Designing a minibinder for an archaeal dehydratase

The starting design is an 84-residue minibinder that lays two helices against a largely helical face of its target, a putative pterin-4-alpha-carbinolamine dehydratase from a Nitrososphaerota archaeon.

Target: MSVVKLLTKAKIESELKELDGWKLDRDFITKTFEFKTFMAGIRFVNDVAQIAEEEEHHPDIHIRYTTIRLSIQTHSEGGVTEWDIGLARRIENFLHQNPVTMR

Starting design: SNDADLTPDQRKRKAELQLEIVALFREAMAHTRKRSANLKILAGLPDSQGKERAAVEAERAKLRSKVATLTKQRAGLFKQIAAL

Predicted complex (target, then binder):
């Protein structure tokens, strides 16, 4: 979208201060999540998928047994936009609202 | 939909819808940021302050509802774009 622009590195880092565990990795923001069981990780993936559908914006999801890594960018822009930060913030609020489901 | 297949009027309407989507997203983002800030407030409140904790949780619930409404409005706009 022409009305959604790449964020500067300084703006990204400022936003990530409020998002514990999220970091800038090249042109993505990313976070790794560890779960006690495989099925807890799969439930988390399904919850993330639902949020992504609501936002019309989707992360890369990397599943390694009980380790889930999310990586988010706006592919049409080739980097991080406010869409990516917003998705990460939605995911973090969901986790806080539903801690039993995720742990 | 493919932009190359849109008429000039359809491209104009798509652009208008995209601006509205961004505006709704930014409004919802403001509420979501406040919900995040309220988590920090809760982390600083001992369990013995139940009334104050409940008030913060009630505000978080109100903000969640506002985000849900705005998200539903955005979904409707995405559907209008898809129908072009």
């Amino acid at each position: 979208m022409s009305v959604v622009k790449l964020l500067t590195k300084a703006k990204i880092e400022s936003e990530l201060k409020e998002l514990d565990g999220w970091k800038l990795d090249r042109d993505f923001i990313t976070k790794t999540f560890e779960f006690k069981t495989f099925m807890a990780g799969i439930r988390f993936v399904n919850d993330v998928a639902q949020i992504a559908e609501e936002e019309e914006h989707h992360p890369d999801i990397h599943i390694r047994y009980t380790t889930i890594r999310l990586s988010i960018q706006t592919h049409s822009e080739g980097g991080v936009t406010e869409w990516d930060i917003g998705l990460a913030r939605r995911i973090e609020n969901f986790l806080h609202q539903n801690p039993v489901t995720m742990r | 939909s493919n932009d190359a297949d849109l008429t000039p009027d359809q491209r104009k309407r798509k652009a208008e819808l995209q601006l509205e989507i961004v505006a709704l997203f930014r409004e919802a983002m403001a509420h979501t940021r406040k919900r995040s800030a309220n988590l920090k407030i809760l982390a600083g409140l001992p369990d013995s302050q139940g009334k104050e904790r409940a008030a913060v949780e009630a505000e978080r619930a109100k903000l969640r509802s506002k985000v849900a409404t705005l998200t539903k409005q955005r979904a409707g706009l995405f559907k209008q774009i898809a129908a072009l």

The binder's first helix runs from the target's Val3 and Trp83, past Gly86 and Arg89, to Asn93, His96 and Gln97. Its second helix reaches the target's acidic stretch of Glu54, Glu55 and Glu56. All structures here are computed, as is every verdict on whether binding improves, weakens or holds; nothing is measured. Changes are always in the binder, and each mutant is built on and compared with the baseline, the best design so far.

Mutant 1. Q: What follows from Val22 to Ala and Lys40 to Arg? Val22 rests against the target's Val3 and Trp83, while Lys40 has no lasting partner. A: The predicted effect is negative. Ala22 keeps Val3 but loses Trp83, and Arg40 finds no regular partner either. The smaller side chain at 22 probably leaves a hydrophobic gap.

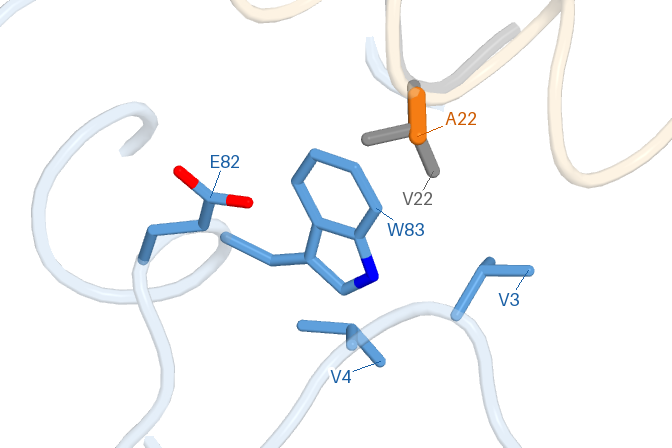
Val22 to Ala near the target's Val3 and Trp83, with the old side chain gray, the new one orange and target residues blue. Here and below, any dashes link polar atoms that lie close in one sampled model; the discussion ignores those that don't recur across predictions.

Mutant 2. Q: Arg26 forms a salt bridge with the target's Glu82, and Arg60 hydrogen-bonds to its Asn93. How do Arg26 to Val and Arg60 to Gln fare? A: The mutant scores far below the baseline, and its position on the target is too uncertain to read contacts. Valine cannot form a salt bridge, a plausible cost, though either change could be responsible.

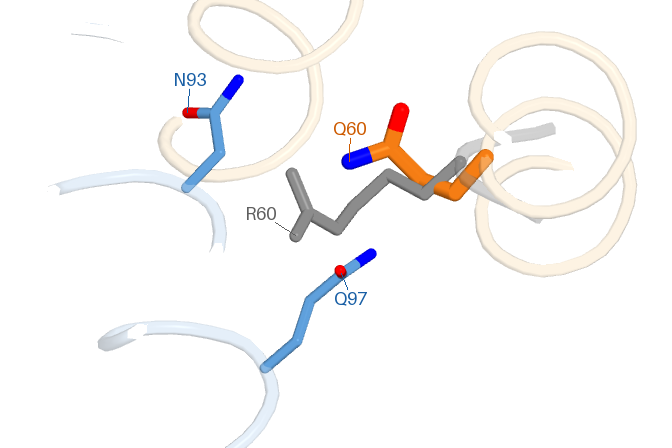
Arg60 to Gln, with the target's Asn93 and Gln97.

Mutant 3. Q: What about Phe25 to Arg with Ser36 to Thr? Phe25 lies against the target's Glu82, Trp83 and Gly86, and Ser36 hydrogen-bonds to its Asn93. A: The predicted effect is strongly negative, and no reliable arrangement emerges. Threonine keeps serine's hydroxyl, so suspicion falls on placing a charge where a nonpolar ring sat.

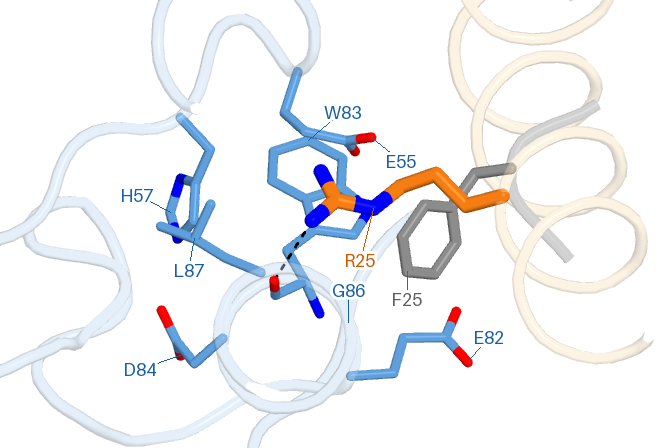
Phe25 to Arg, with target residues including Glu82, Trp83 and Gly86.

Mutant 4. Q: Arg26 pairs with the target's Glu82, and Met29 covers its Ile85 and Gly86. What do Arg26 to Ala and Met29 to Tyr bring? A: A score far below the baseline, with no dependable placement. Alanine gives up the charge pair, and a rigid ring may not settle where flexible methionine does.

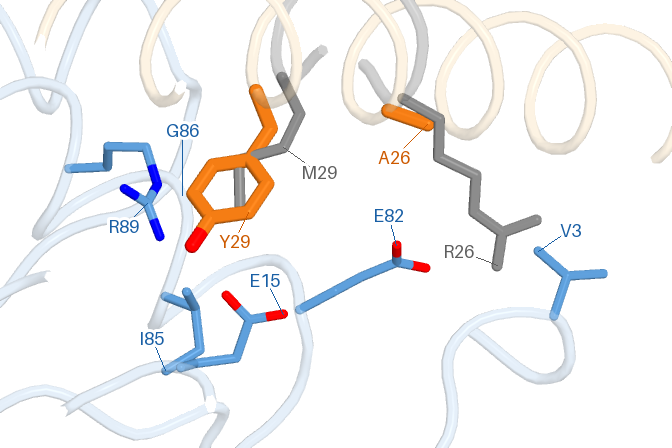
Met29 to Tyr and Arg26 to Ala, laid onto the baseline's pose near the target's Glu82, Ile85 and Gly86.

Mutant 5. Q: How does the design respond to Val22 to Ile and Met29 to Ile? Val22 touches the target's Val3 and Trp83, and Met29 its Ile85 and Gly86. A: It scores far below the baseline, and the model cannot settle on a complex. Both positions remain hydrophobic, so shape probably matters here, through added bulk at 22, branching at 29, or both.

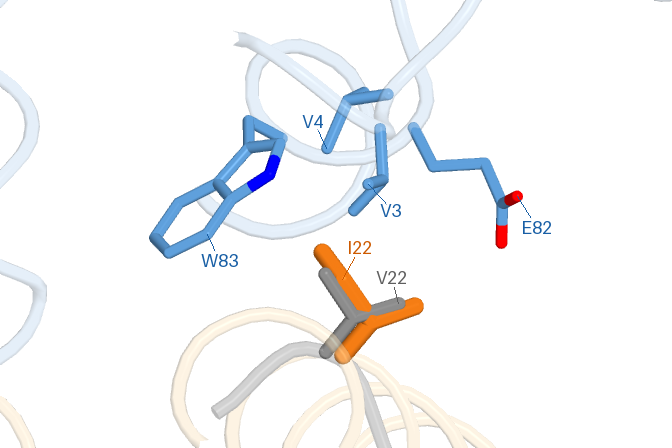
Val22 to Ile, with the target's Val3, Val4, Glu82 and Trp83.

Mutant 6. Q: Arg33 forms a salt bridge with the target's Glu15 while lying against the like-charged Arg89, and Arg64 grazes the target's Gln97. What comes of Arg33 to Trp and Arg64 to Asn? A: The predicted effect is strongly negative. Trp33 only brushes Arg89, and Asn64 has no consistent contact. The binder's Arg74 also loses its hydrogen bond to the target's Glu55 backbone and nears its Arg90. The Glu15 bridge may be worth more than relief from repulsion.

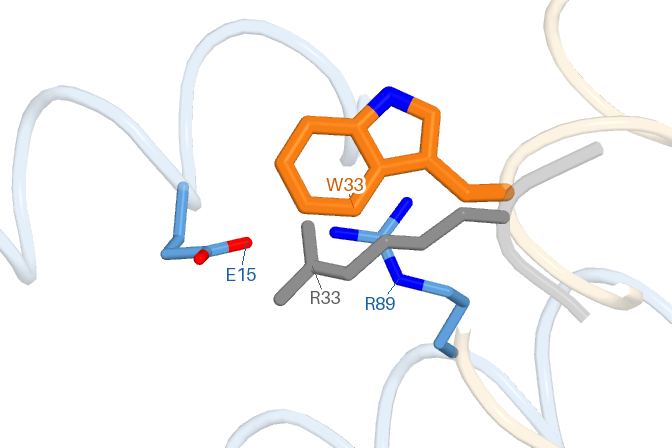
Arg33 to Trp, with the target's Glu15 and Arg89.

Mutant 7. Q: Thr32 leans on the target's Arg89, and Phe78 on its Glu56. What happens with Thr32 to Glu and Phe78 to Arg? A: The mutant scores far above the baseline and replaces it. Glu32 lies against the target's Arg89 and Arg90, forms a salt bridge with Arg90, and hydrogen-bonds to Asn93 through side chain and backbone. Arg78 forms a salt bridge with Glu56 and a hydrogen bond to the Glu55 backbone, which the binder's Arg74 lets go. Each new charge faces its opposite, so both may contribute.

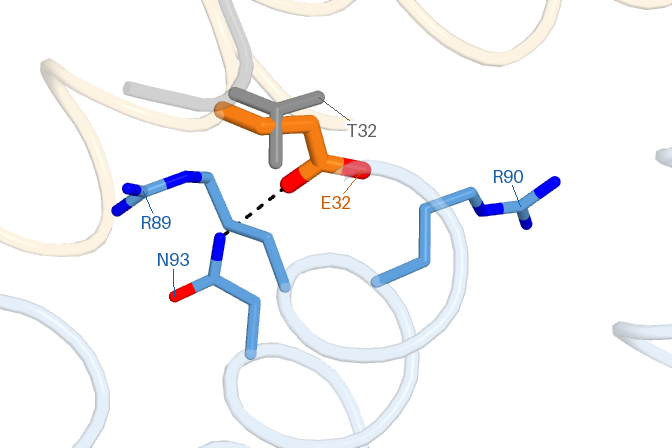
Thr32 to Glu, with the target's Arg89, Arg90 and Asn93.

Mutant 8. Q: Arg35 now touches the target's Asn93 and hydrogen-bonds to its Gln97, while Ser36 hydrogen-bonds to Arg89 and Asn93. Where do Arg35 to Ile and Ser36 to Thr lead? A: The predicted effect is positive, and both changes are carried forward. Ile35 stays against Asn93, and Thr36 keeps serine's bonds. The binder's Leu39 gains contact with Asn93 and Gln97, and its Arg60 now bonds to Gln97, suggesting a closer fit. Thr36 also looks an unlikely culprit for mutant 3.

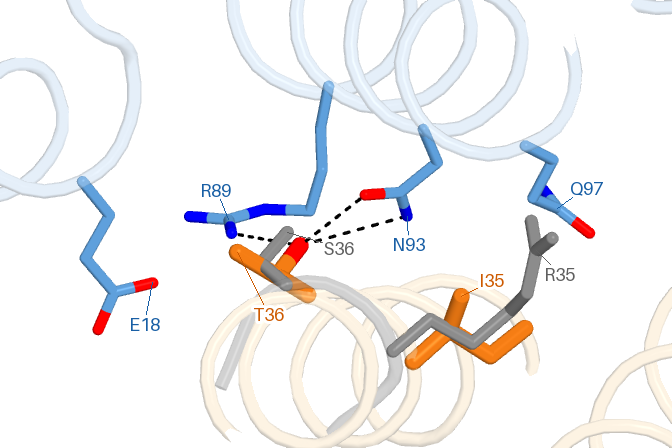
Ser36 to Thr and Arg35 to Ile, with the target's Arg89, Asn93 and Gln97.

Mutant 9. Q: What is the result of Leu19 to Ile and Arg60 to Lys? Leu19 contacts the target's Val3, and Arg60 lies along its Gln97 and hydrogen-bonds to it. A: The mutant scores about level, and the baseline stays. Ile19 skims Val3, while Lys60 touches Gln97 without the hydrogen bond. Neither weakened contact seems essential.

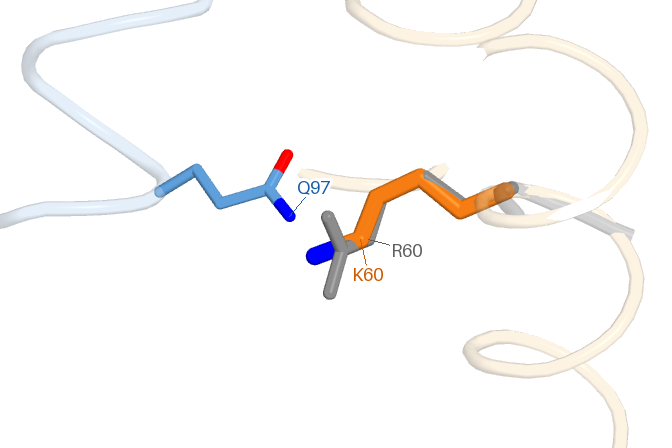
Arg60 to Lys, with the target's Gln97.

Mutant 10. Q: Leu39 spans the target's Asn93, His96 and Gln97, and Lys40 just reaches its Glu18. How do Leu39 to Val and Lys40 to Ala compare? A: The predicted effect is neutral, so neither is kept. Val39 retains only His96, Ala40 makes no regular contact, and the binder's Arg60 no longer rests on Gln97. The contacts do not explain why these losses cost so little.

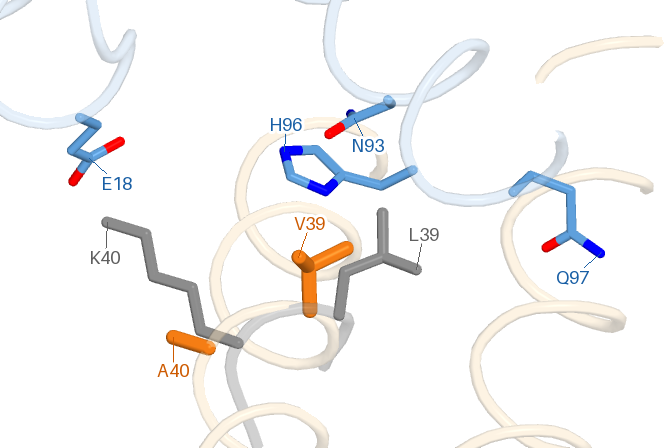
Leu39 to Val and Lys40 to Ala, with the target's Glu18, Asn93, His96 and Gln97.

Mutant 11. Q: What do Phe25 to Gln and Arg26 to Gln do? Phe25 covers the target's Glu82, Trp83 and Gly86, and Arg26 forms the salt bridge with Glu82. A: They put the design far below the baseline. Gln25 touches only Trp83, Gln26 offers Glu82 an uncharged hydrogen bond, and the binder's Val22 loses touch with the target's Val4. Glutamine seems a poor substitute for the ring, the charge, or both.

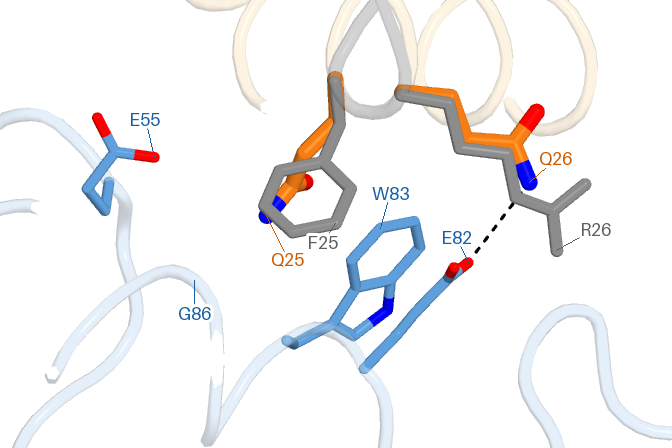
Phe25 to Gln and Arg26 to Gln, with the target's Glu82, Trp83 and Gly86.

Mutant 12. Q: Leu39 sits on the target's Asn93, His96 and Gln97, and Arg64 now lies near its like-charged Arg90. What of Leu39 to Ile and Arg64 to Asn? A: The mutant scores above the baseline and takes its place. Ile39 keeps leucine's partners, and Asn64 hydrogen-bonds to Gln97 as the binder's Arg60 gives up that bond. Removing a positive charge near Arg90 plausibly helps. This points to Trp33 as the trouble in mutant 6, though the baseline there differs.

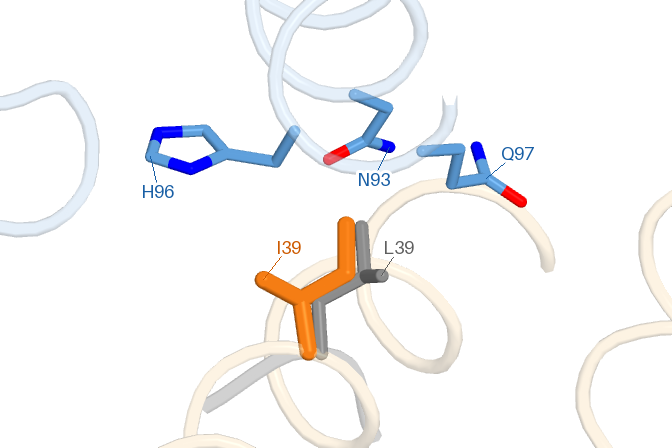
Leu39 to Ile, with the target's Asn93, His96 and Gln97.

Mutant 13. Q: Leu19 now makes only light contact with the target's Val3, and Thr71 rests on its Glu54. What follows Leu19 to Ala and Thr71 to Ile? A: Predicted binding is essentially unchanged, and the baseline stands. Ala19 drops out of the interface, Ile71 stays on Glu54, and the binder's Arg78 gains a hydrogen bond to that residue's backbone. Both positions appear tolerant.

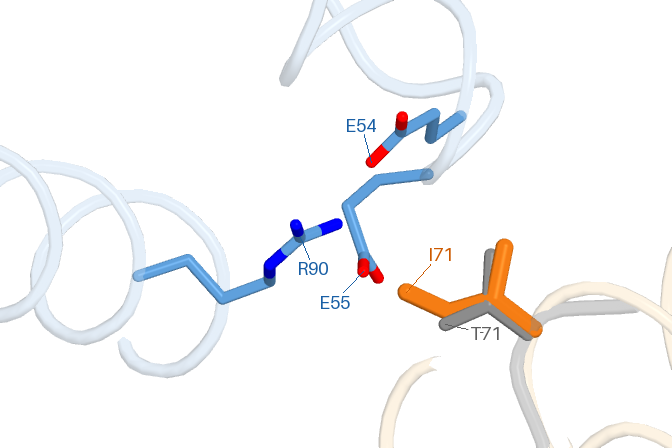
Thr71 to Ile, with the target's Glu54, Glu55 and Arg90.

Mutant 14. Q: How do Arg33 to Tyr and Thr36 to Tyr turn out? Arg33 pairs with the target's Glu15 and lies against its Arg89, while Thr36 hydrogen-bonds to Arg89 and Asn93. A: The predicted effect is negative. Tyr33 keeps the Arg89 contact but only hydrogen-bonds to Glu15. Tyr36 loses threonine's bonds and touches the target's Glu18 instead. A new salt bridge from the binder's Lys40 to Glu18 apparently cannot compensate.

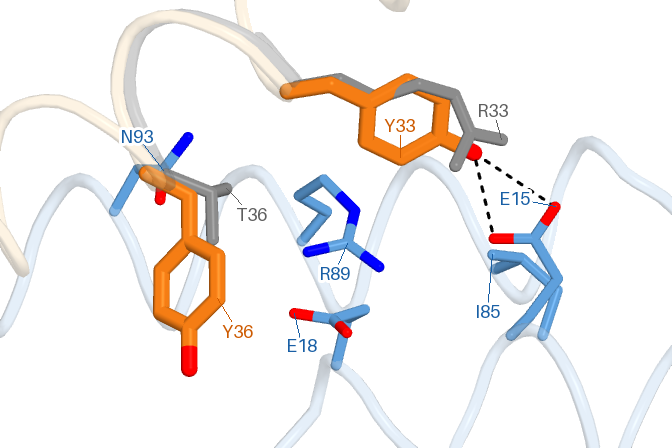
Arg33 to Tyr and Thr36 to Tyr, with the target's Glu15, Glu18, Arg89 and Asn93.

Mutant 15. Q: Glu32 engages the target's Arg89, Arg90 and Asn93, and Ile35 rests on Asn93. What happens with Glu32 to Asp and Ile35 to Lys? A: This mutant scores below the baseline. Asp32 keeps Arg89 and the backbone bond to Asn93, but loses Arg90 and the side-chain bond. Lys35 still touches Asn93, while the binder's Ile39 leaves Gln97. Aspartate is probably too short, and lysine may be unwelcome near the target's arginines.

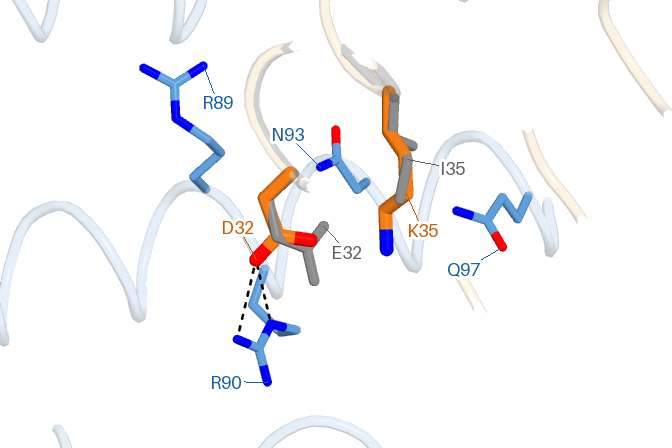
Glu32 to Asp and Ile35 to Lys, with the target's Arg89, Arg90, Asn93 and Gln97.

Mutant 16. Q: Gln18 touches the target's Val3, and Phe25 its Glu82, Trp83 and Gly86. What do Gln18 to His and Phe25 to Tyr yield? A: A negative predicted effect. His18 leaves Val3 and merely brushes the target's Met1 and Ser2. Tyr25 keeps Trp83 and hydrogen-bonds to the Glu82 backbone but loses Gly86, and the binder's Val22 parts from Val4. The hydroxyl may shift the ring, though His18 could share the blame.

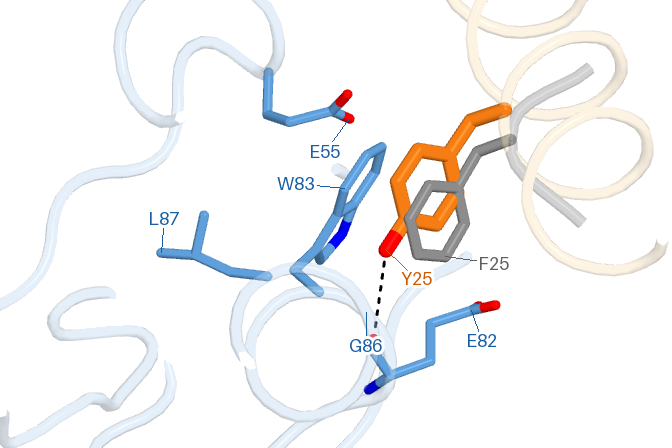
Phe25 to Tyr, with target residues including Glu82, Trp83 and Gly86.

The best design overall is mutant 12, which scores far above the start and has a confidently predicted interface. It carries Thr32 to Glu, Arg35 to Ile, Ser36 to Thr, Leu39 to Ile, Arg64 to Asn and Phe78 to Arg.

Final design: SNDADLTPDQRKRKAELQLEIVALFREAMAHERKITANIKILAGLPDSQGKERAAVEAERAKLNSKVATLTKQRAGLRKQIAAL

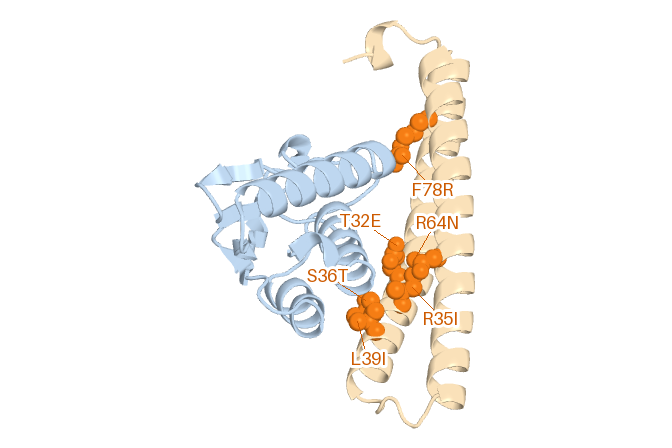
The whole final complex, with the target pale blue, the binder pale orange and side chains that differ from the start as orange spheres.

What does this target want? Changes always come in pairs here, so single-position preferences are inferences. The predictions favor a closely fitted hydrophobic patch, with the binder's Val22, Phe25 and Met29 over the target's Val3, Trp83 and Gly86. Around it they favor long, oppositely charged side chains: the binder's Arg26 for the target's Glu82, Arg33 for Glu15, Glu32 for Arg90 and Arg78 for Glu56. Near the target's Asn93 and Gln97, they favor a small hydroxyl side chain at binder position 36, aliphatic ones at 35 and 39, and a neutral amide at 64. Positions 19, 40, 60 and 71 appear more forgiving.

The predictions argue against reshaping the hydrophobic patch, putting polar groups at 25, removing the charge at 26, shortening the acid at 32, placing aromatic rings at 33 or 36, and keeping positive charges at 35 or 64.